# Shaping a minibinder against bacterial glutamyl-Q tRNA(Asp) synthetase

Target sequence: MIGRFAPSPTGLLHLGNARTALLAWLHARAAGGQFLVRLEDLDAERCKAQYADAQLEDLEYLGLTWDGPVVRQSERLEHYRAALTQLEAKGRVYPCTCSRADIARAAAAPHPGEEGPRYPGTCRTPAGRVAGRPQTRRFLVQEGEWAFVDEVRGPTRQDVFTAVGDFVVARADGLPSYQLAVVVDDAAQGVTHVVRGDDLLDSTPRQLQLFEALALPAPAYAHVPLVLDEDGKRLAKRHGALTVAHFRERGVAAEKLLGVLAQWSGLGDGAPVRAQALVARFSWATVSRTPPRLALSALEALR

Starting binder, 72 residues: MEALKEFLAEEAERRNLKSYLVRSMDDDTGEMIEDFLAYDEDDKLVFFLGEDGELDVYNEDLKEEVKERFFR

Co-folded model of the target and the binder:
Amino acid sequence: MIGRFAPSPTGLLHLGNARTALLAWLHARAAGGQFLVRLEDLDAERCKAQYADAQLEDLEYLGLTWDGPVVRQSERLEHYRAALTQLEAKGRVYPCTCSRADIARAAAAPHPGEEGPRYPGTCRTPAGRVAGRPQTRRFLVQEGEWAFVDEVRGPTRQDVFTAVGDFVVARADGLPSYQLAVVVDDAAQGVTHVVRGDDLLDSTPRQLQLFEALALPAPAYAHVPLVLDEDGKRLAKRHGALTVAHFRERGVAAEKLLGVLAQWSGLGDGAPVRAQALVARFSWATVSRTPPRLALSALEALR
Amino acid sequence: MEALKEFLAEEAERRNLKSYLVRSMDDDTGEMIEDFLAYDEDDKLVFFLGEDGELDVYNEDLKEEVKERFFR
Repeated sequence: MIGRFAPSPTGLLHLGNARTALLAWLHARAAGGQFLVRLEDLDAERCKAQYADAQLEDLEYLGLTWDGPVVRQSERLEHYRAALTQLEAKGRVYPCTCSRADIARAAAAPHPGEEGPRYPGTCRTPAGRVAGRPQTRRFLVQEGEWAFVDEVRGPTRQDVFTAVGDFVVARADGLPSYQLAVVVDDAAQGVTHVVRGDDLLDSTPRQLQLFEALALPAPAYAHVPLVLDEDGKRLAKRHGALTVAHFRERGVAAEKLLGVLAQWSGLGDGAPVRAQALVARFSWATVSRTPPRLALSALEALR
Repeated sequence: MEALKEFLAEEAERRNLKSYLVRSMDDDTGEMIEDFLAYDEDDKLVFFLGEDGELDVYNEDLKEEVKERFFR
């Protein structure tokens, strides 16, 4: 077994990221496997070396040790270009000049809880493309239902064509999109099991089509609940007190923070604990499937 | 952004628009972001406001108001 944690260094790790990292780490170590770290640092404008350094420091502070070198996507551009060339040779990508707003204008009004408006295929023919605009590349999706069994969410299926449409795999500047980069790198690093937040559940059928089109082995998946704020909403980056670094820099013992993360996961009662001690408690049968809501006052009380 | 989002939400209510918060992926980072969209009664898009800062307004009166208030 080879698992991984693959943050983008666009900011400090919040406690939700840390909880996902803990579960990925526990899953790998409970199986006697390897745990890898990859920095998904392709966005040169938003990715900063200080964020990358802080994220690695946070993992060390929590005792979430990793195996081998940290991989950085900014150092792997030739691999993504090779994958894109392979897809081009198979006729599976085409240029697109649409913005998200263009897609929203052309699409039916969305349903609550669904990912954004479906791409309607405007640029599948050259007539739909606008001369002189920057061009992304979209993957020509295969129609029909794509299914997998998620280790947490169970049987999951989606027809990518009807739910999402053709999706971006290369940016106008030639860099890969997240969807392409993660597929190439999970395969190249031999990742066998992906644990990630369930906001990425619907990305899985798209990524499965890319694994197939590139003739790469797909991993098994487990999508875990997000940590929610007090109002039941996704954690916002504006909450500085919600970062791992906030506690690390104030000298809070990592075991106290791990106690909270374990409690949120159904692996403890909030008492301080070391990450290694949680390995024996971990299984997907014991992990809570209820999204936890954080309590700011309880977190601020940690010393 | 929050002031702009609040203004557009108020305008959507005043104009009886069908507004939505939809999940979208930031293609660069893979993070899920929220886009704020509104359609008129004929299902024509009136505005699009992305969490990443993308803004398009298709109603001319609203476009001028947004420009004057937020982008002088």

The target is bacterial glutamyl-Q tRNA(Asp) synthetase, or possibly one domain of it. One side of its site is a helix carrying R100, A101, A104 and R105, followed by a loop running through A109, P110 and G116. The other side includes target D43, R46, R171, Y178, D199, L200 and R234.

All structures and binding outcomes here come from computation, not measurement. Each round makes substitutions in the template, meaning the best binder so far, and is compared with it.

## The binder's strands and the loop beside target Y178

Round 1 is Y20→E + R23→N + F48→Q. In the template, Y20 rests on target A109 and P110, R23 shares a backbone hydrogen bond with target G116, and F48 covers target R100, A101 and A104. The variant is predicted to bind far worse and is dropped. No reliable bound arrangement emerges. Stripping two aromatic rings from largely nonpolar patches is a plausible cause, though the substitutions cannot be separated.

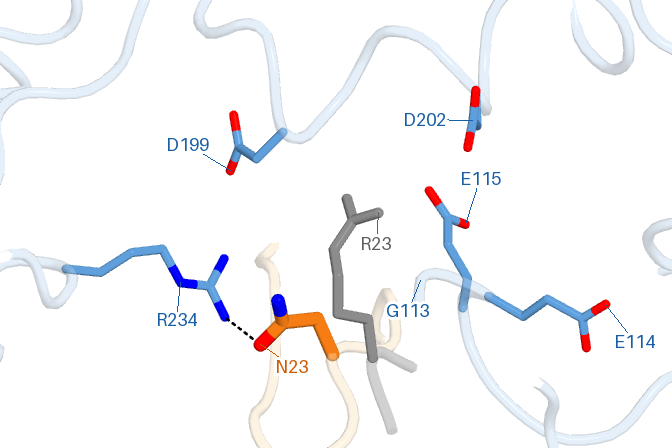
R23→N with target E115, D199 and R234, showing the old side chain in gray, the new in orange and target residues in blue. The close-ups each come from a single predicted structure, whose polar contacts are dashed; the text follows the consensus of the predictions, so the two can differ.

Round 2 tries M25→Q + D35→N + D52→Q. M25 lies against target Y178 and Q179, while both aspartates form salt bridges with target R100. Predicted binding is about the same, so the template stays. Binder Q25 hydrogen-bonds to target Q179, S203 and R206, but both salt bridges disappear. The gains and losses may cancel.

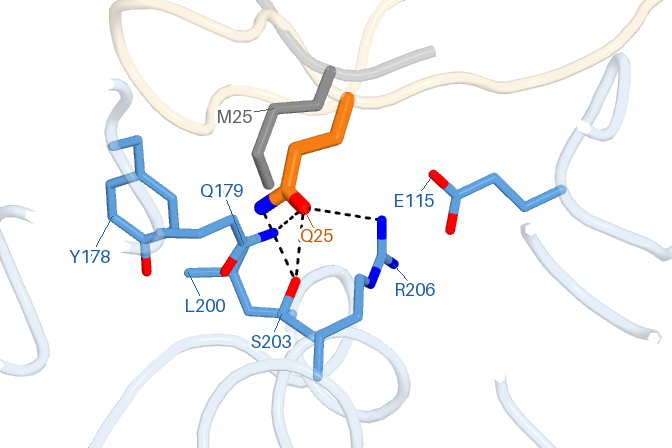
M25→Q among target Y178, Q179, S203 and R206.

Round 3 makes S24→Y + M32→P. S24 only grazes the target; M32 contacts target E115 and D199 and has a backbone hydrogen bond to R234. The predicted effect is roughly neutral, and neither is kept. Binder Y24 lies against target R100, E115 and G116 and hydrogen-bonds to R100. That perhaps offsets the contacts lost with proline and the lost backbone bond to target G116.

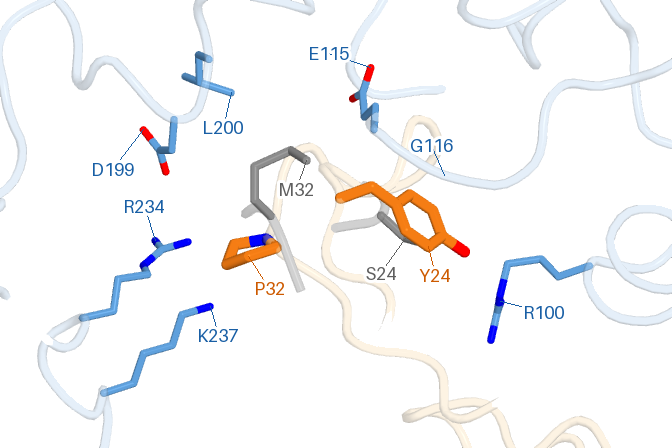
S24→Y + M32→P with target R100, E115, G116, D199 and R234.

Round 4 is M25→W + D27→I. M25 sits on target Y178 and Q179, and D27 touches target V168 while pairing its backbone with that of Y178. This comes out far behind in the prediction and is discarded. Without a dependable model of the complex, the cause is uncertain: tryptophan may be too bulky, or branched isoleucine may distort the binder's loop.

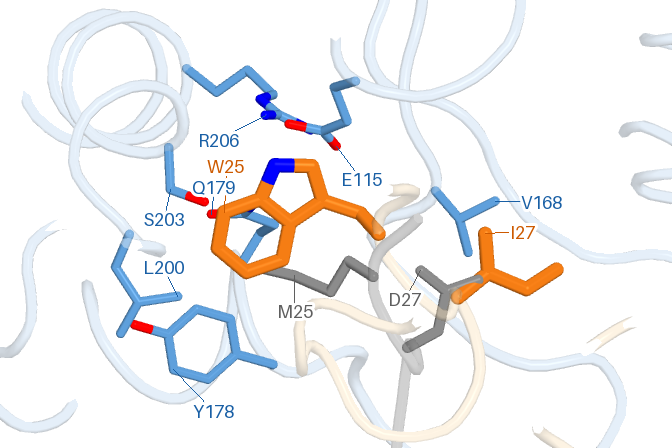
M25→W + D27→I laid onto the template's pose, near target V168, Y178 and Q179.

## The charges around target R46 and R234

Round 5 tests R23→E + D28→Y. R23 has its backbone bond to target G116, and D28 bridges to target R46 and R171 while sitting near the like-charged target D43. The prediction hardly moves, and the template stands. Binder E23 keeps the backbone bond and adds a salt bridge with target R234. Binder Y28 contacts target D43, R171 and L175 and hydrogen-bonds to D173. Together these may just repay the aspartate's lost bridges.

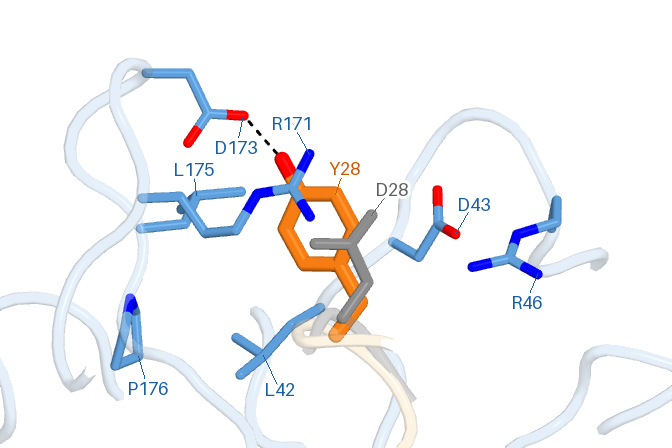
D28→Y with target D43, R46, R171, D173 and L175.

Round 6 brings R23→K + D26→E, where R23 bonds to the backbone of target G116 and D26 pairs with target R46. The variant is predicted to bind more weakly and is set aside. Binder K23 loses the backbone bond and sits near the positive target R234, while binder E26 finds no lasting partner. Both charges are conserved, so side-chain geometry is the likelier problem.

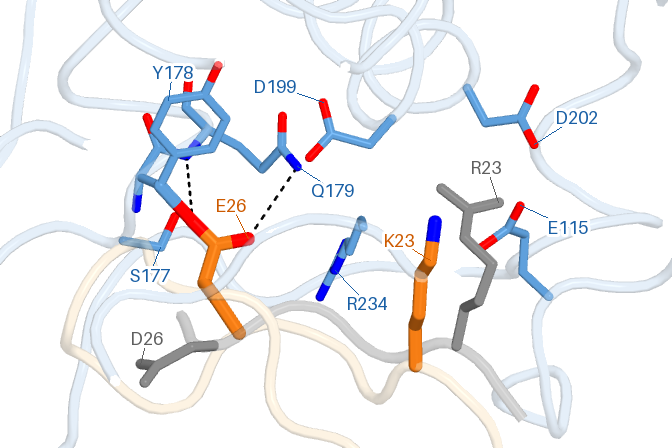
R23→K + D26→E with target E115, Y178, D199 and R234.

## The target helix and the binder's loops

Round 7 is Y20→F + D35→W + D52→W. Y20 lies on target A109 and P110, and the aspartates pair with target R100. The predicted effect is negative, leaving the template unchanged. Binder F20 keeps the tyrosine's contacts, while W35 leans on target R100 and W52 on target R46. The tryptophans probably fail to make up for the lost salt bridges.

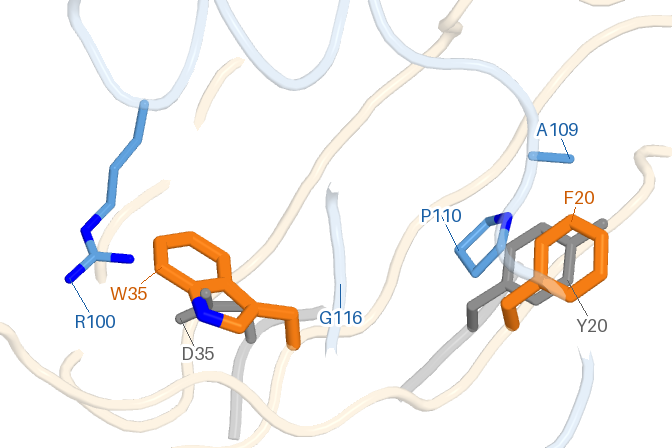
Y20→F + D35→W with target R100, A109, P110 and G116.

Round 8 makes L45→D + E54→L. L45 rests on target A104 and R105; E54 bridges to target R100 and hydrogen-bonds to the backbone of A101. The pair comes out behind in the prediction and is dropped. Binder D45 has no stable contact, L54 keeps only nonpolar contact with target R100, and binder Y39 loses its bond to the backbone of target A104. Each position seems to suit its original chemistry better, though either could account for the loss.

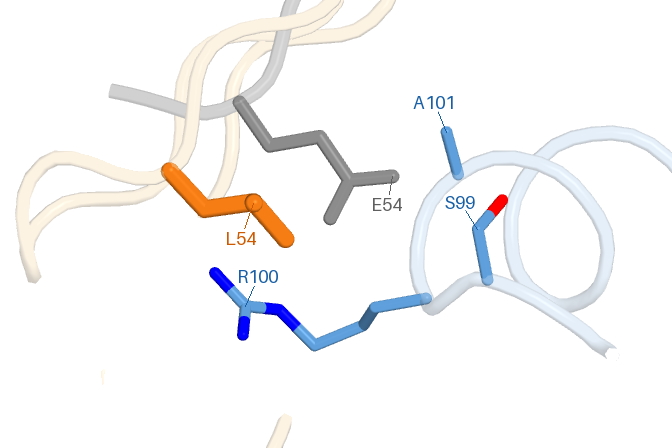
E54→L beside target S99, R100 and A101.

Round 9 tries D26→R + Y58→R. D26 pairs with target R46, and Y58 lies against target R105. This variant is predicted to bind more tightly and becomes the template. Binder R26 forms a salt bridge with target D43, although the new arginines also lie against the like-charged target R46 and R105. Meanwhile binder D56 gains a bridge to target R105, and binder E54 a bond to the backbone of target R100, so some of the benefit may be indirect.

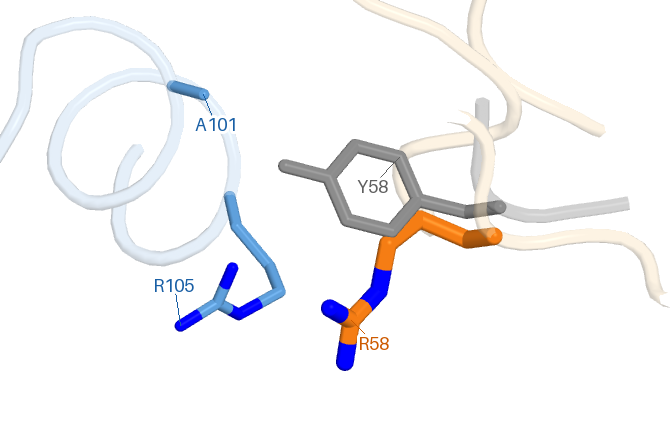
Y58→R beside target A101 and R105.

Round 10 is E31→R + E54→Y. E31 pairs with target R46 and K237. E54 bridges to target R100 and hydrogen-bonds to target S99 and the backbone of R100 and A101. The predicted effect is strongly negative, and both are rejected. Binder R31 faces target R46 with a like charge, and Y54 merely rests on target A101. Repulsion and the loss of a carboxylate capping the start of the helix probably both contribute.

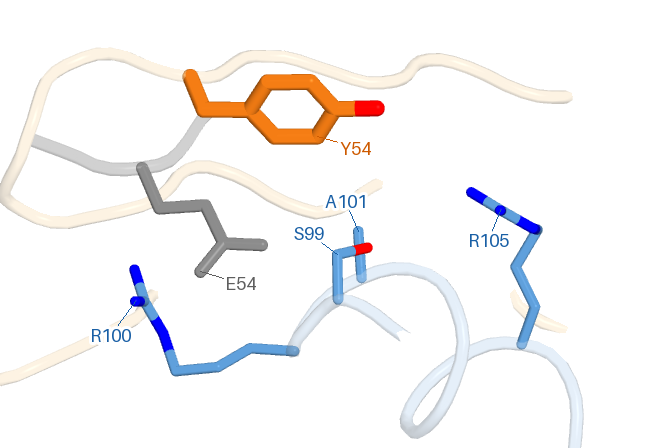
E54→Y with target S99, R100, A101 and R105.

## The binder's hairpin and target Y178, D199 and L200

Round 11 tests E31→Y + M32→K. E31 bridges to target R46 and K237, while M32 contacts target E115, D199 and R234. The design is predicted to bind worse, so the template holds. Binder Y31 touches target R46 without pairing charges, and K32 gains a bridge to target D199 but sits near the positive R234. Backbone bonds to target G116 and Y178 also go. The new bridge apparently cannot cover these losses.

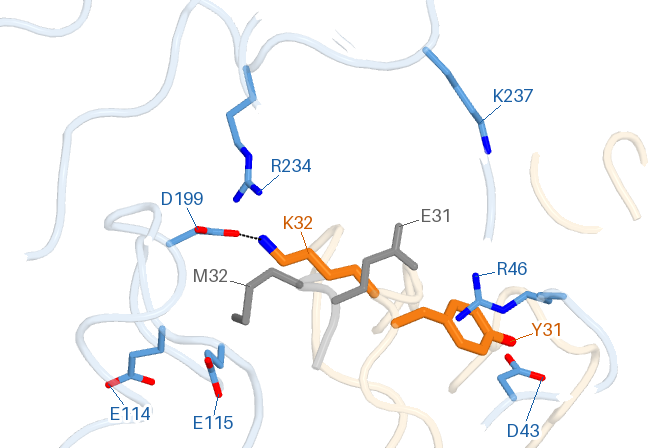
E31→Y + M32→K with target R46, D199, R234 and K237.

Round 12 makes M25→Q + G30→S. M25 rests on target Y178, and G30 only brushes target Y178 and L200. The variant comes out ahead in the prediction, and both substitutions carry forward. Binder Q25 stays on target Y178, adding a hydrogen bond to target S203 and a backbone one to E115. Binder S30 now sits against target Y178 and L200. Glutamine's polar contacts may pay off because the bridges lost in round 2 are intact, but the serine could equally be responsible.

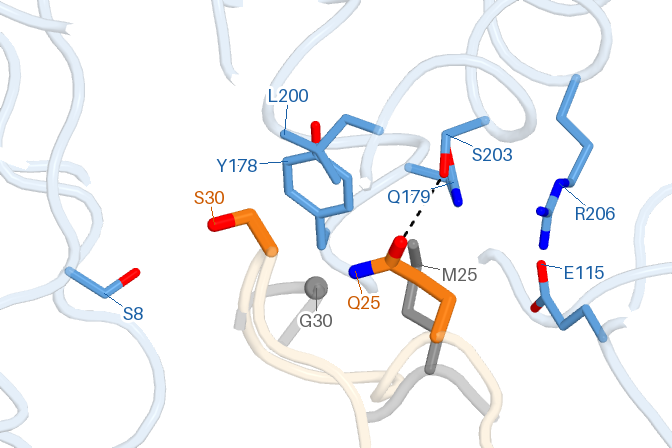
M25→Q + G30→S with target E115, Y178, L200 and S203.

Round 13 is D27→E + S30→E + R58→Y. D27 contacts target V168 and the Y178 backbone, S30 touches target Y178 and L200, and R58 lies along target R105. The result is predicted to bind more weakly and is not kept. Binder E27 preserves the aspartate's contacts, while E30 hydrogen-bonds to target S8 but approaches the negative target E40. Binder Y58 still touches target R105, yet the bridge from binder D56 disappears. That mirrors round 9 and suggests R58 supports this bridge; repulsion at position 30 may add to the cost.

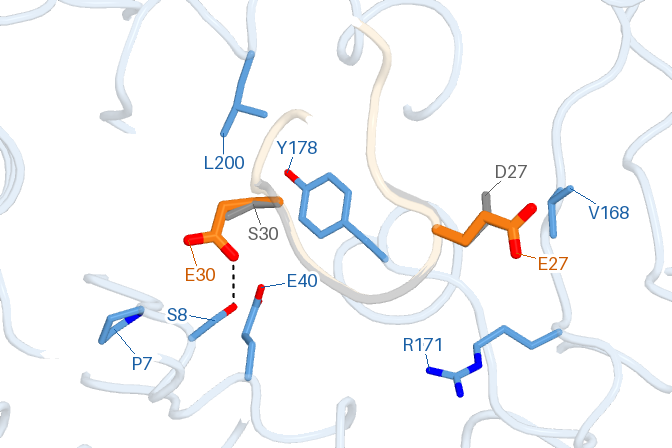
D27→E + S30→E with target S8, E40, V168, Y178 and L200.

Round 14 tries T29→S + M32→F + D43→N. T29 touches target S8 and hydrogen-bonds to target R46, M32 by now only skims target E115, and the binder's own D43 has no persistent contact. The predicted effect is positive, making this the template. Binder F32 settles on target D199 and L200, and binder Q25 gains a bond to target Q179. Binder S29 makes only glancing contact, and N43 nothing lasting. The ring's added packing is the likeliest explanation, though it is not tested alone.

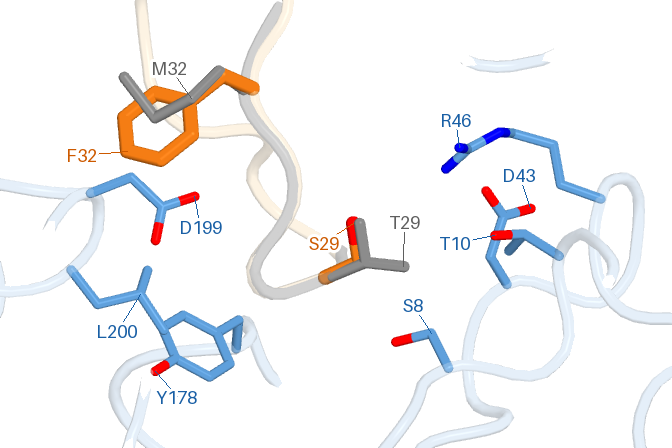
T29→S + M32→F with target S8, R46, D199 and L200.

Round 15 is D28→N + L37→M. D28 bridges to target R171 beside the negative target D43, and L37 scarcely reaches target A104 and P117. The prediction comes out about level, so neither is adopted. Binder N28 stays against both neighbors, shedding attraction and repulsion together, which may balance. Binder M37 reaches target P110 and P117 without an evident net benefit.

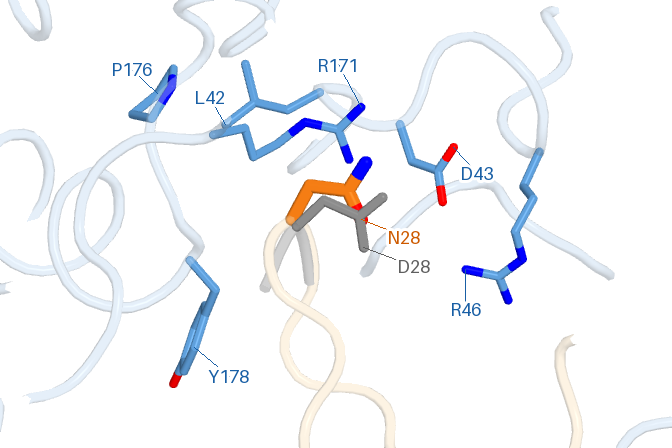
D28→N with target D43, R46 and R171.

## The whole interface

The best design comes from round 14 and is predicted to bind far better than the start. It carries M25→Q + D26→R + T29→S + G30→S + M32→F + D43→N + Y58→R.

Its sequence: MEALKEFLAEEAERRNLKSYLVRSQRDDSSEFIEDFLAYDEDNKLVFFLGEDGELDVRNEDLKEEVKERFFR

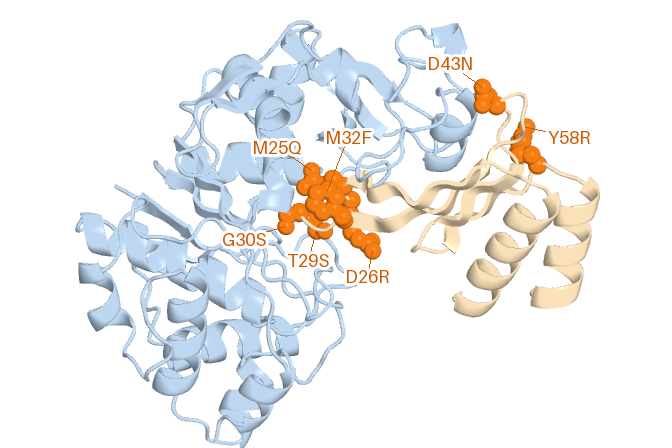
The final complex, with the target pale blue, the binder pale orange and side chains that differ from the start as orange spheres.

Because every round combines substitutions, preferences at single positions remain inferences. Along the target helix, the predictions favor acidic binder residues: D35, D52 and especially E54 around target R100, and D56 at target R105, with binder R58 alongside. They also favor aromatic or aliphatic side chains on the target's alanine and proline surfaces, supplied by binder Y20, V22, Y39, L45 and F48.

Across the site, they favor a hydrogen-bonding glutamine at binder position 25, arginine at 26, an aspartate at 27 pairing its backbone with target Y178, a small serine at 30, an acid at 31 facing target R46, and an aromatic ring at 32 against target L200. Position 28 appears tolerant.

The predictions argue against making binder positions 20, 45 and 48 strongly polar, removing the acids at 31 or 54, and placing tryptophan at 25, 35 or 52. Glutamate at 26 or 30, isoleucine at 27 and lysine at 23 or 32 also accompany weaker predicted binding.